Side-chain substitutions in a minibinder against a BadM/Rrf2 family regulator

How can a small protein cover a surface where oily and charged side chains lie side by side? Burying methionine and leucine is generally favorable, but covering a neighboring glutamate or lysine strips away water that a polar partner must replace. This is the problem posed by a largely helical site on a BadM/Rrf2 family transcriptional regulator from Gammaproteobacteria. The binder has 63 residues and meets the site with two helices.

Target sequence: MQLTQFTDYSLRALIYIALKKGSCTIKDITDAYSISNNHLIKIIHNLSKMGLIKTIRGKNGGILMAASPETINLGQLIMELEPNFDLVPCFNKEKANCCIAPACKLKSVLYEAQRAFLQILEQYTLADVLHNPSELSALLRIS

Starting binder sequence: DQADRDFLRIHAIRQRLHLKKYARRMREEGSEGARYEYELHRAIMRRNFRRAMRLLARKAAAQ

Here is the predicted structure of the unmutated complex.
């Protein structure tokens, strides 16, 4: 199982923006992570719609955190960014093609695995991921 | 402050939309597992909303 590229890049962008003192630009983030400009435009738009970041226009503007990192739960963040958590096709009726689906114990076990995955992520916030801000800032070349 | 109130307002709207999506998935798929999925998403989002409200209330009370 792999998180989508959109989710991965969204998480990376949030880490960068939260570590930056003052505003940053899309170029700052692309330089740090080698993420394409087009991907970041869509990501920044979505994170702003989620109320997590804000953009300020003008010469002194840029991208800033809008929500405090301690209020940003990772479980919920990933739940909102991912289209679904279907571990197998039979979680989605449109993709289901299994004759034992009505009595499938494997499906029930896989739902338990999804639950465990999300319950672990719920225990952490963005602030917890930023536990070592000086080291992260150095690796991202944040001045 | 106003940014914190805006975050809570947006969070409530997104929670409602997210849960509407998963309620639809539950009804269409129909299994006990799909019901547990919906209930899990609802429980996590409700807990996180209450936690965010408490953190912002403590921040406001320190004023």

All structures here are modeled rather than measured, so every effect on binding is a prediction. Each step is compared with the parent sequence, the best design up to that point, and substitutions are carried forward only when they improve on it.

Step 1. If you tried Y36F in the binder, what outcome for binding would you anticipate? Prediction: a large decline. Tyr36, on helix 2, only grazes the target's Arg115, and phenylalanine removes just its hydroxyl group. Even so, the variant cannot be placed reliably on the target. That faint contact does not explain so large an effect, and the starting design remains the parent sequence.

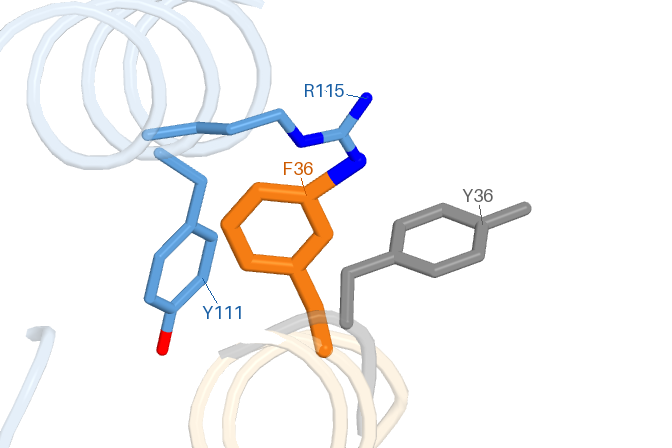
Y36F near target Tyr111 and Arg115, with the old side chain in gray, the new one in orange and target residues in blue. These views use one predicted model apiece and draw its polar contacts as dashes; the text counts only contacts that most of the models share.

Step 2. If we swap in K21Y, does the binder hold onto the target any differently? Prediction: yes, it loses much of its hold. Lys21, on helix 1, donates a hydrogen bond to the backbone of target Pro83. With tyrosine, no dependable binding arrangement emerges. A rigid ring probably cannot reach this loop as a flexible, positively charged side chain does.

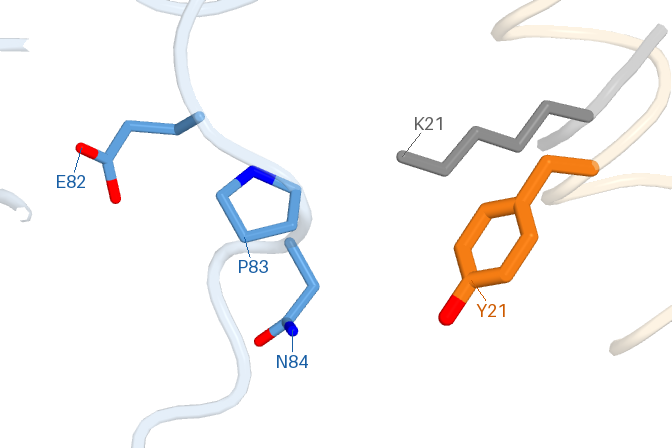
K21Y beside target Glu82, Pro83 and Asn84.

Step 3. Does L40W sacrifice binding strength? Prediction: yes, a great deal of it. Leu40, on helix 2, rests against Arg115, Leu118 and Gln119 of a target helix. Tryptophan leaves the binder's position uncertain. Both side chains are hydrophobic, so the likely difficulty is fitting a broad indole into a space that suits leucine.

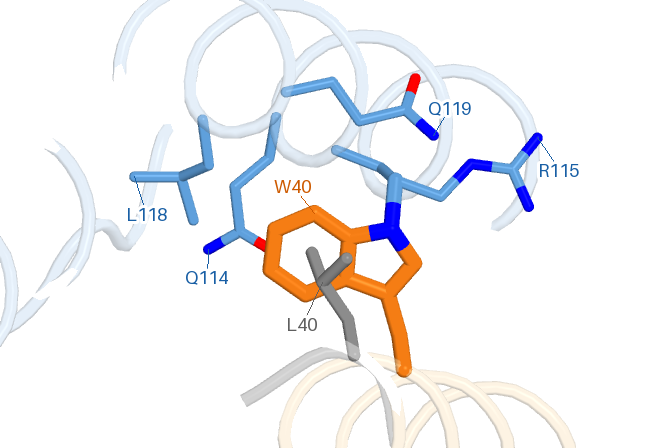
L40W with target Gln114, Arg115, Leu118 and Gln119.

Step 4. What is the effect of D4K/Y36F on binding? Prediction: positive, and strongly so. Position 4, on helix 1, makes no lasting target contact as aspartate or lysine. The binder shifts, however, and Phe36 lies against target Tyr111, Gln114 and Arg115, where tyrosine only brushed Arg115. Binder Ile10 trades target Met50 for Ala67, binder Ile13 takes up Met50, and binder Arg14 meets target Leu52, while binder Phe7 leaves Leu52 and Ala67. Since Y36F alone fares badly, the charge reversal matters in this pairing, although its contacts do not show why and D4K is not tested alone. Both substitutions enter the parent sequence.

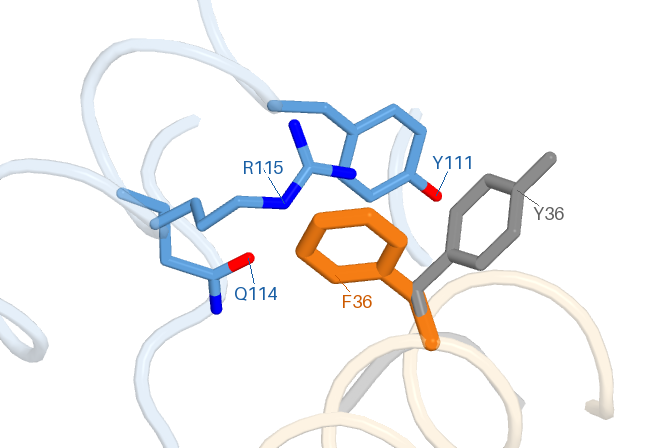
Y36F with target Tyr111, Gln114 and Arg115, the old binder superimposed on the new pose.

Step 5. What would you anticipate for binding if you tried A3E? Prediction: essentially no change. Ala3, near the start of helix 1, has no stable partner. Glutamate forms a hydrogen bond with target Ser68 but also approaches the negative charge of target Glu70, so attraction and repulsion may cancel. Binder Arg51 also gains contact with target Glu122. The parent sequence keeps alanine.

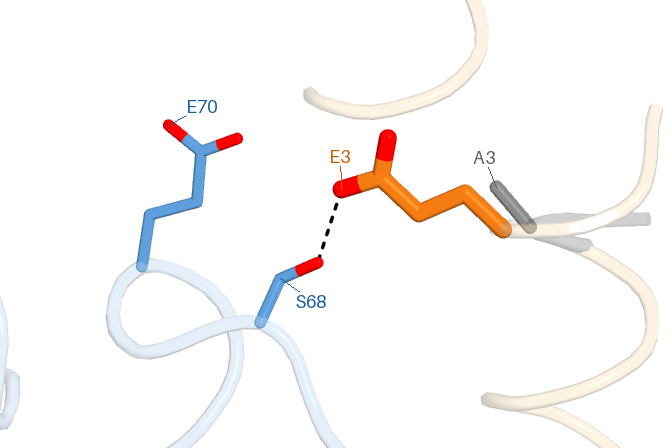
A3E near target Ser68 and Glu70.

Step 6. With K21R swapped in, does the binder hold on any differently? Prediction: yes, it loses hold. In the parent sequence, Lys21 hydrogen bonds to the target backbone at Met79, Glu82 and Pro83 and leans on the proline. Arginine keeps these bonds and adds the backbone of Glu80, but gives up the proline packing. Among other changes, binder Leu17 gains target Lys49, while binder Arg14 stops packing against Glu80 and binder Glu37 loses its bond to the backbone of target Phe85. Accommodating the larger group may cost more than the added contacts return.

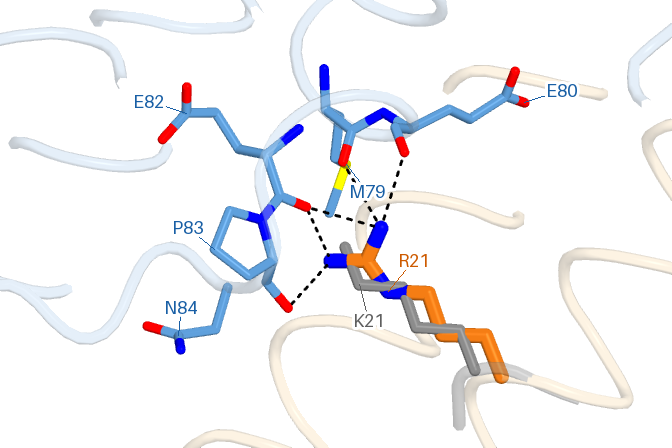
K21R among target Met79, Glu80, Glu82, Pro83 and Asn84.

Step 7. Does H18M sacrifice binding strength? Prediction: no, strength improves. In this pose, neither histidine nor methionine at this helix 1 position touches the target consistently. Binder Arg25 gains packing with target Asn84, while hydrogen bonds from binder Lys21, Glu29 and Arg51 to target Pro83, Asn92 and Glu122, respectively, disappear. These contacts do not explain the gain, though methionine's greater preference for helices might contribute. H18M joins the parent sequence.

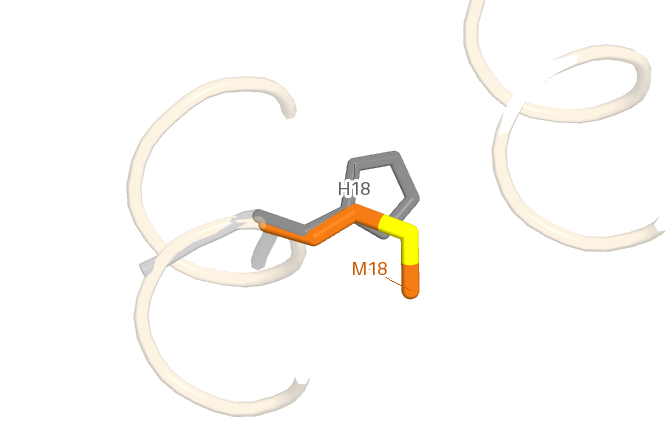
H18M, with no target residue near enough to be drawn.

Step 8. How does F7S/G30Y affect binding? Prediction: negative, by a wide margin. Phe7, on helix 1, lies against target Thr71, whereas the small, polar serine touches target Ala66. Position 30, in the binder's loop, has no steady partner before or after, and binder Glu32 loses its hydrogen bond to target Tyr111. Either removing the ring or replacing a flexible loop glycine could be responsible.

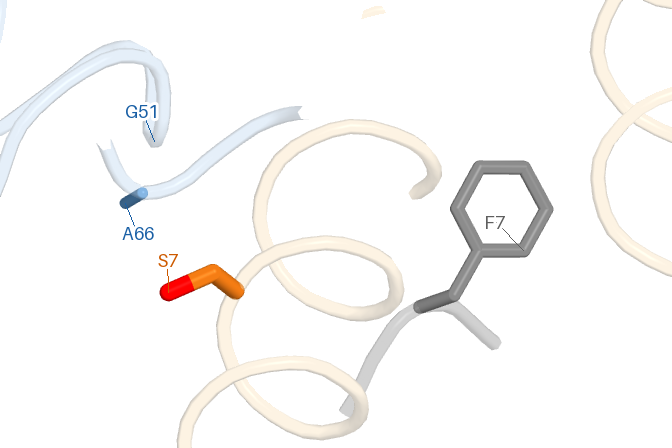
F7S near target Gly51 and Ala66, the old binder superimposed on the new pose.

Step 9. If you tried E32Q, what outcome for binding would you expect? Prediction: essentially no change. Glu32, on helix 2, forms a salt bridge with target Lys107 and a hydrogen bond with target Tyr111. Neutral glutamine retains only a hydrogen bond to Lys107. The charge appears dispensable, perhaps because water competes for these groups. The substitution is not carried forward.

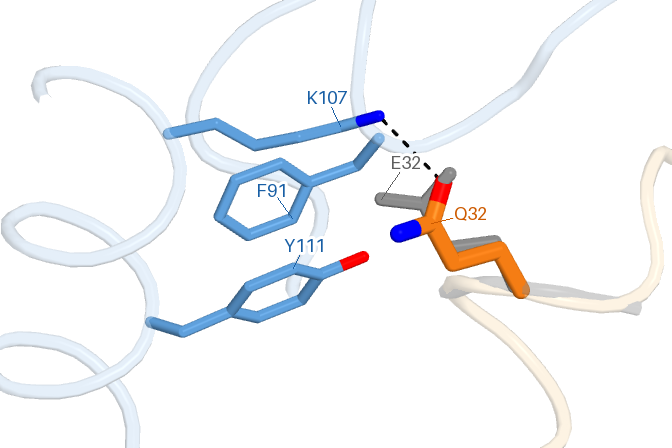
E32Q with target Phe91, Lys107 and Tyr111.

Step 10. If we swap in A43E, does the binder's hold change? Prediction: not really; it is about the same as before. Ala43, on helix 2, makes no sustained contact, while glutamate reaches target Arg115 to form a salt bridge. The attraction may only repay the cost of ordering and partly dehydrating the side chains. Alanine stays.

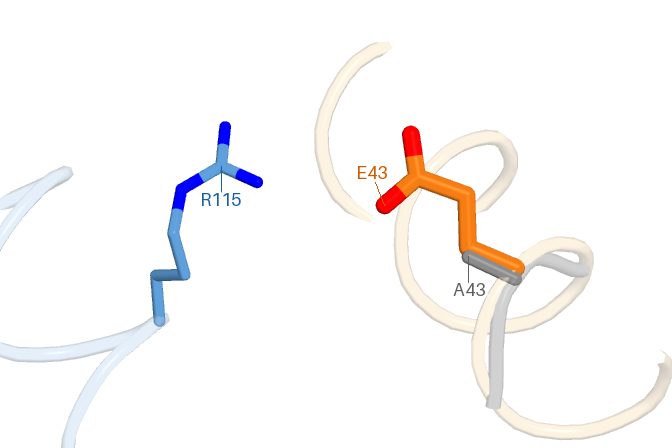
A43E beside target Arg115.

Step 11. Does I10H/R25H sacrifice binding strength? Prediction: yes, a large amount. Both positions are on helix 1. His10 preserves isoleucine's contacts with target Gly51 and Ala67 and adds a hydrogen bond to the Gly51 backbone. Arg25 lies along target Asn84 and pairs with target Asp86, but the shorter, mostly neutral His25 scarcely reaches either. Target Tyr111 also switches its hydrogen bond from binder Glu32 to the backbone of binder Gly33. The lost salt bridge is a plausible cause, but a penalty for polarity at position 10 cannot be excluded.

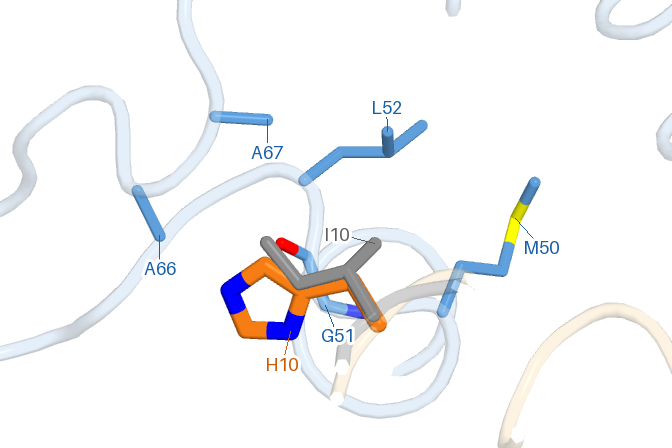
I10H among target Met50, Gly51, Leu52, Ala66 and Ala67.

Step 12. What is the effect of F7P on binding? Prediction: negative, severely so. Phe7 touches target Thr71, while proline finds no lasting partner. Binder Glu32 also loses its bond to target Tyr111, and binder Arg47 its packing with target Glu122. Besides removing aromatic surface, proline lacks a backbone amide hydrogen and may distort helix 1.

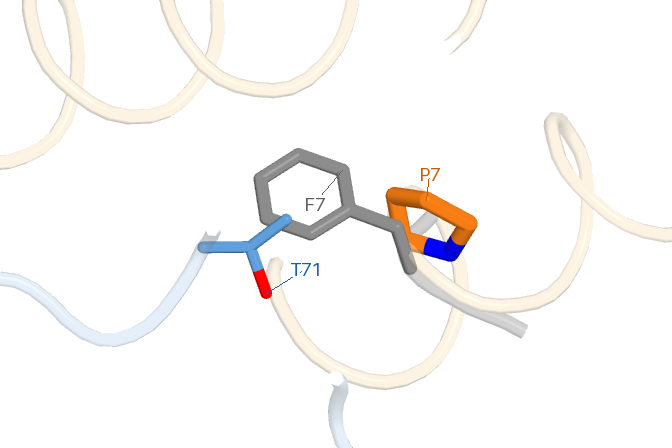
F7P next to target Thr71.

Step 13. If you tried R25K/I44R, what would you anticipate for binding? Prediction: a steep decline. Binder Arg25 engages target Asn84 and Asp86, and Ile44, on helix 2, nestles among target Gln76, Leu118 and Glu122. The variant yields no trustworthy bound structure. Lysine keeps the charge at position 25 with less reach, while arginine brings a long, charged chain into isoleucine's compact site. The latter looks more disruptive, but the effects are not separated.

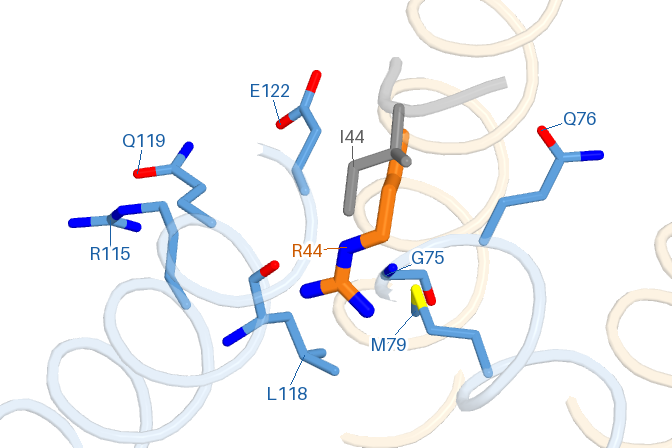
I44R overlaid on the earlier design's pose, with target residues including Gln76, Met79, Leu118 and Glu122.

Step 14. Does the R14H/R47K variant hold onto the target any differently? Prediction: yes, its hold is far weaker. Arg14, on helix 1, lies against target Leu52 and forms a salt bridge with target Glu80. Arg47, on helix 2, pairs with target Glu122. Each arginine also packs against its acidic partner. With histidine and lysine the binder has no well-defined placement, suggesting that at least one site needs arginine's reach or its broad charged group.

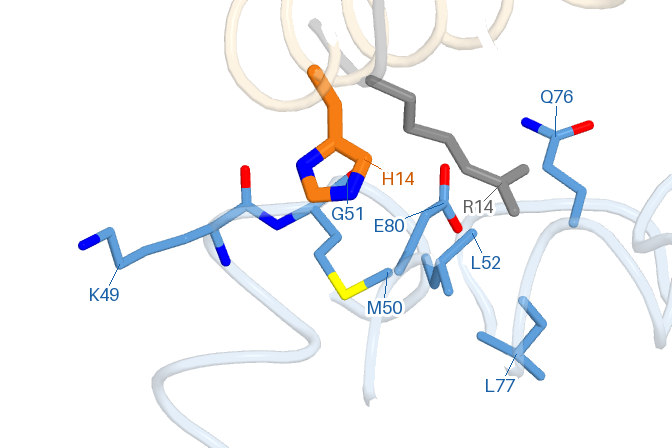
R14H overlaid on the earlier design's pose, with target residues including Met50, Leu52 and Glu80.

Step 15. Does K59R sacrifice binding strength? Prediction: no, strength is preserved. Lys59, near the end of helix 2, lies against target Glu70 and forms a salt bridge with it. Arginine loses the packing but keeps the bridge, so either positive side chain seems adequate. The parent sequence retains lysine.

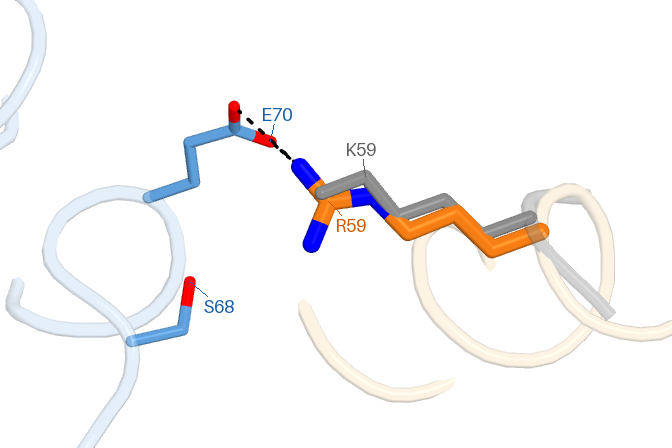
K59R near target Ser68 and Glu70.

Step 16. What does F7H do to binding? Prediction: negative, and markedly so. Histidine replaces the binder ring that meets target Thr71 with a smaller, more polar one, and the complex can no longer be modeled with confidence. Together with the serine and proline variants, this suggests that position 7 needs a large nonpolar side chain.

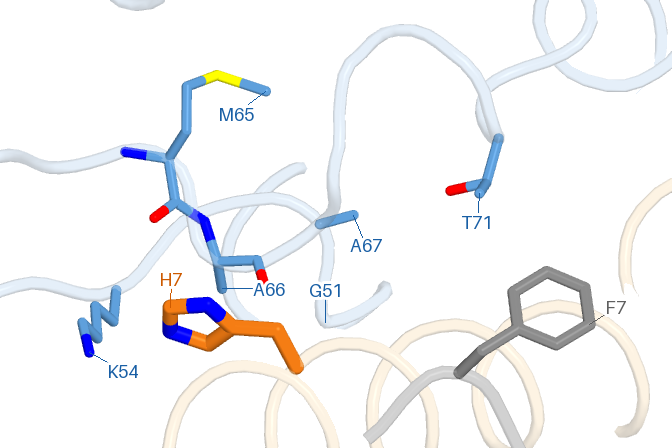
F7H overlaid on the earlier design's pose, with target residues including Gly51, Ala66, Ala67 and Thr71.

Step 17. What outcome for binding would you anticipate from F36W? Prediction: essentially no change. Binder Phe36 rests against target Tyr111 and Gln114. Tryptophan maintains the Tyr111 packing and forms a hydrogen bond with Gln114, while binder Glu32 loses its bond to Tyr111. There appears to be room for a larger ring but no net reward, so phenylalanine stays.

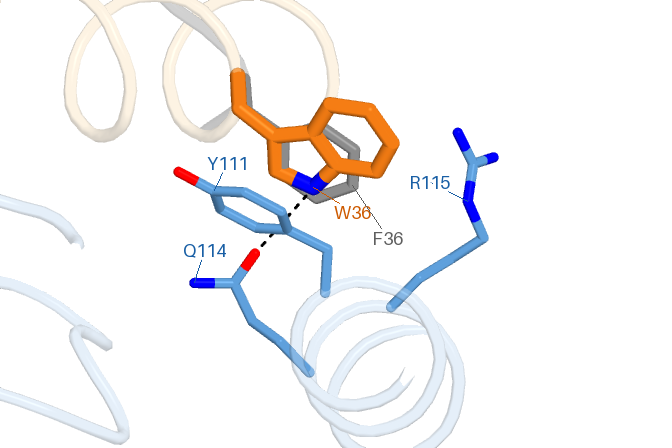
F36W with target Tyr111, Gln114 and Arg115.

Step 18. If we swap in F36Q/K59Y, is the binder's hold any different? Prediction: yes, much of it is lost. Glutamine removes the ring facing target Tyr111 and Gln114, and tyrosine removes the charge paired with target Glu70. No reliable docking arrangement results. The tolerated F36W and K59R substitutions each preserve a property lost here, so either change, or both, could be to blame.

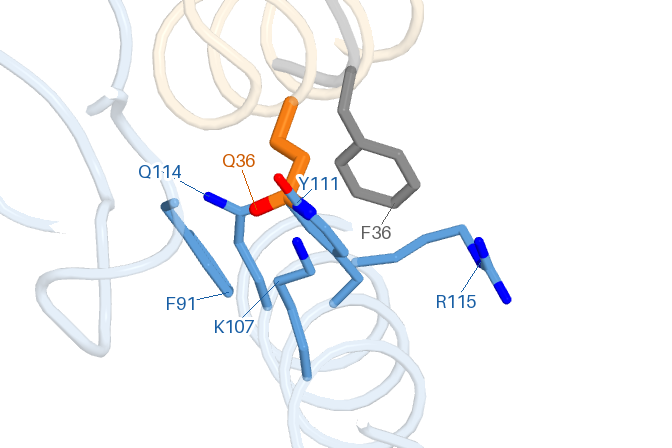
F36Q overlaid on the earlier design's pose, with target Phe91, Lys107, Tyr111, Gln114 and Arg115.

Step 19. Does R14Y/H41Y sacrifice binding strength? Prediction: yes, heavily. Binder Tyr14 touches target Met50 and Glu80 but lacks arginine's salt bridge to Glu80 and its contact with target Leu52. On helix 2, His41 lies against target Met79 and Glu80, whereas Tyr41 packs with target Gln76 and Met79 and hydrogen bonds to Gln76 and Glu80. Covering Glu80 without its positive partner may be costly, as may crowding by the new rings; neither substitution is isolated.

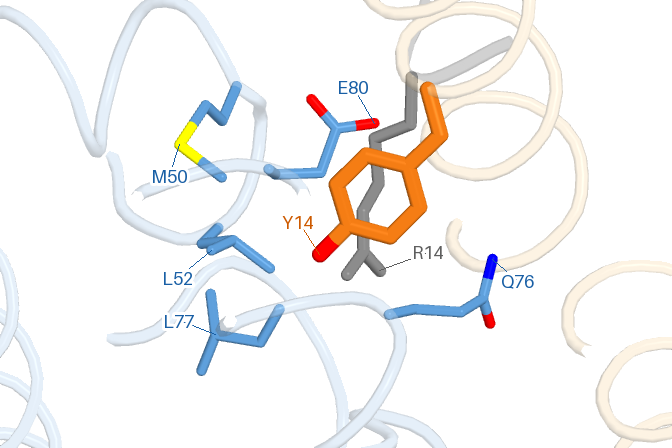
R14Y among target Met50, Leu52, Gln76, Leu77 and Glu80.

The best design overall is the parent sequence established in step 7, carrying D4K/H18M/Y36F. It is predicted to bind far better than the starting design, and its interface is modeled with confidence.

Final binder sequence: DQAKRDFLRIHAIRQRLMLKKYARRMREEGSEGARFEYELHRAIMRRNFRRAMRLLARKAAAQ

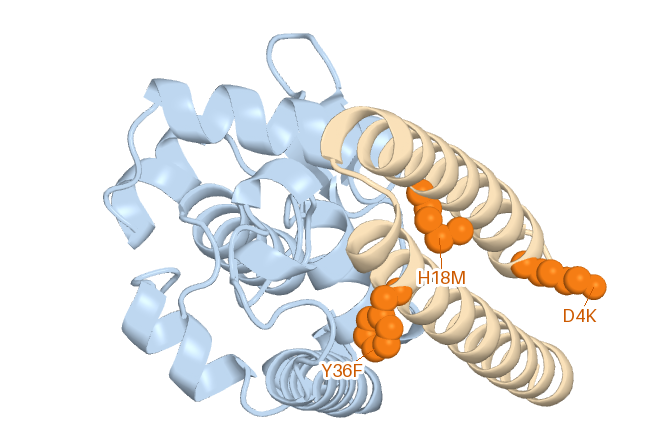
The whole final complex, with the target in pale blue, the binder in pale orange and the side chains that differ from the start as orange spheres.

What, then, does this target want from a binder? The predictions favor well-fitted nonpolar side chains on both helices. On helix 1, Phe7 meets target Thr71, while Ile10, Ile13 and Leu17 cover the target patch formed by Met50, Gly51 and Ala67. On helix 2, Leu40 and Ile44 flank target Leu118, His41 lies over target Met79, and either phenylalanine or tryptophan at position 36 suits target Tyr111. Phe36 is favored only in company with binder Lys4, which, like binder Met18, appears to help without steady target contact.

The predictions also favor positive side chains facing the target's acids and backbone carbonyls. Binder position 21 prefers lysine, and position 59 accepts lysine or arginine. Binder Arg14, Arg25 and Arg47 are best left opposite target Glu80, Asp86 and Glu122, although that evidence comes from paired substitutions. The modeled results argue against polar residues or proline at binder position 7, tryptophan at 40, and tyrosine or arginine at 21, and they show no clear benefit from adding glutamate at 3 or 43.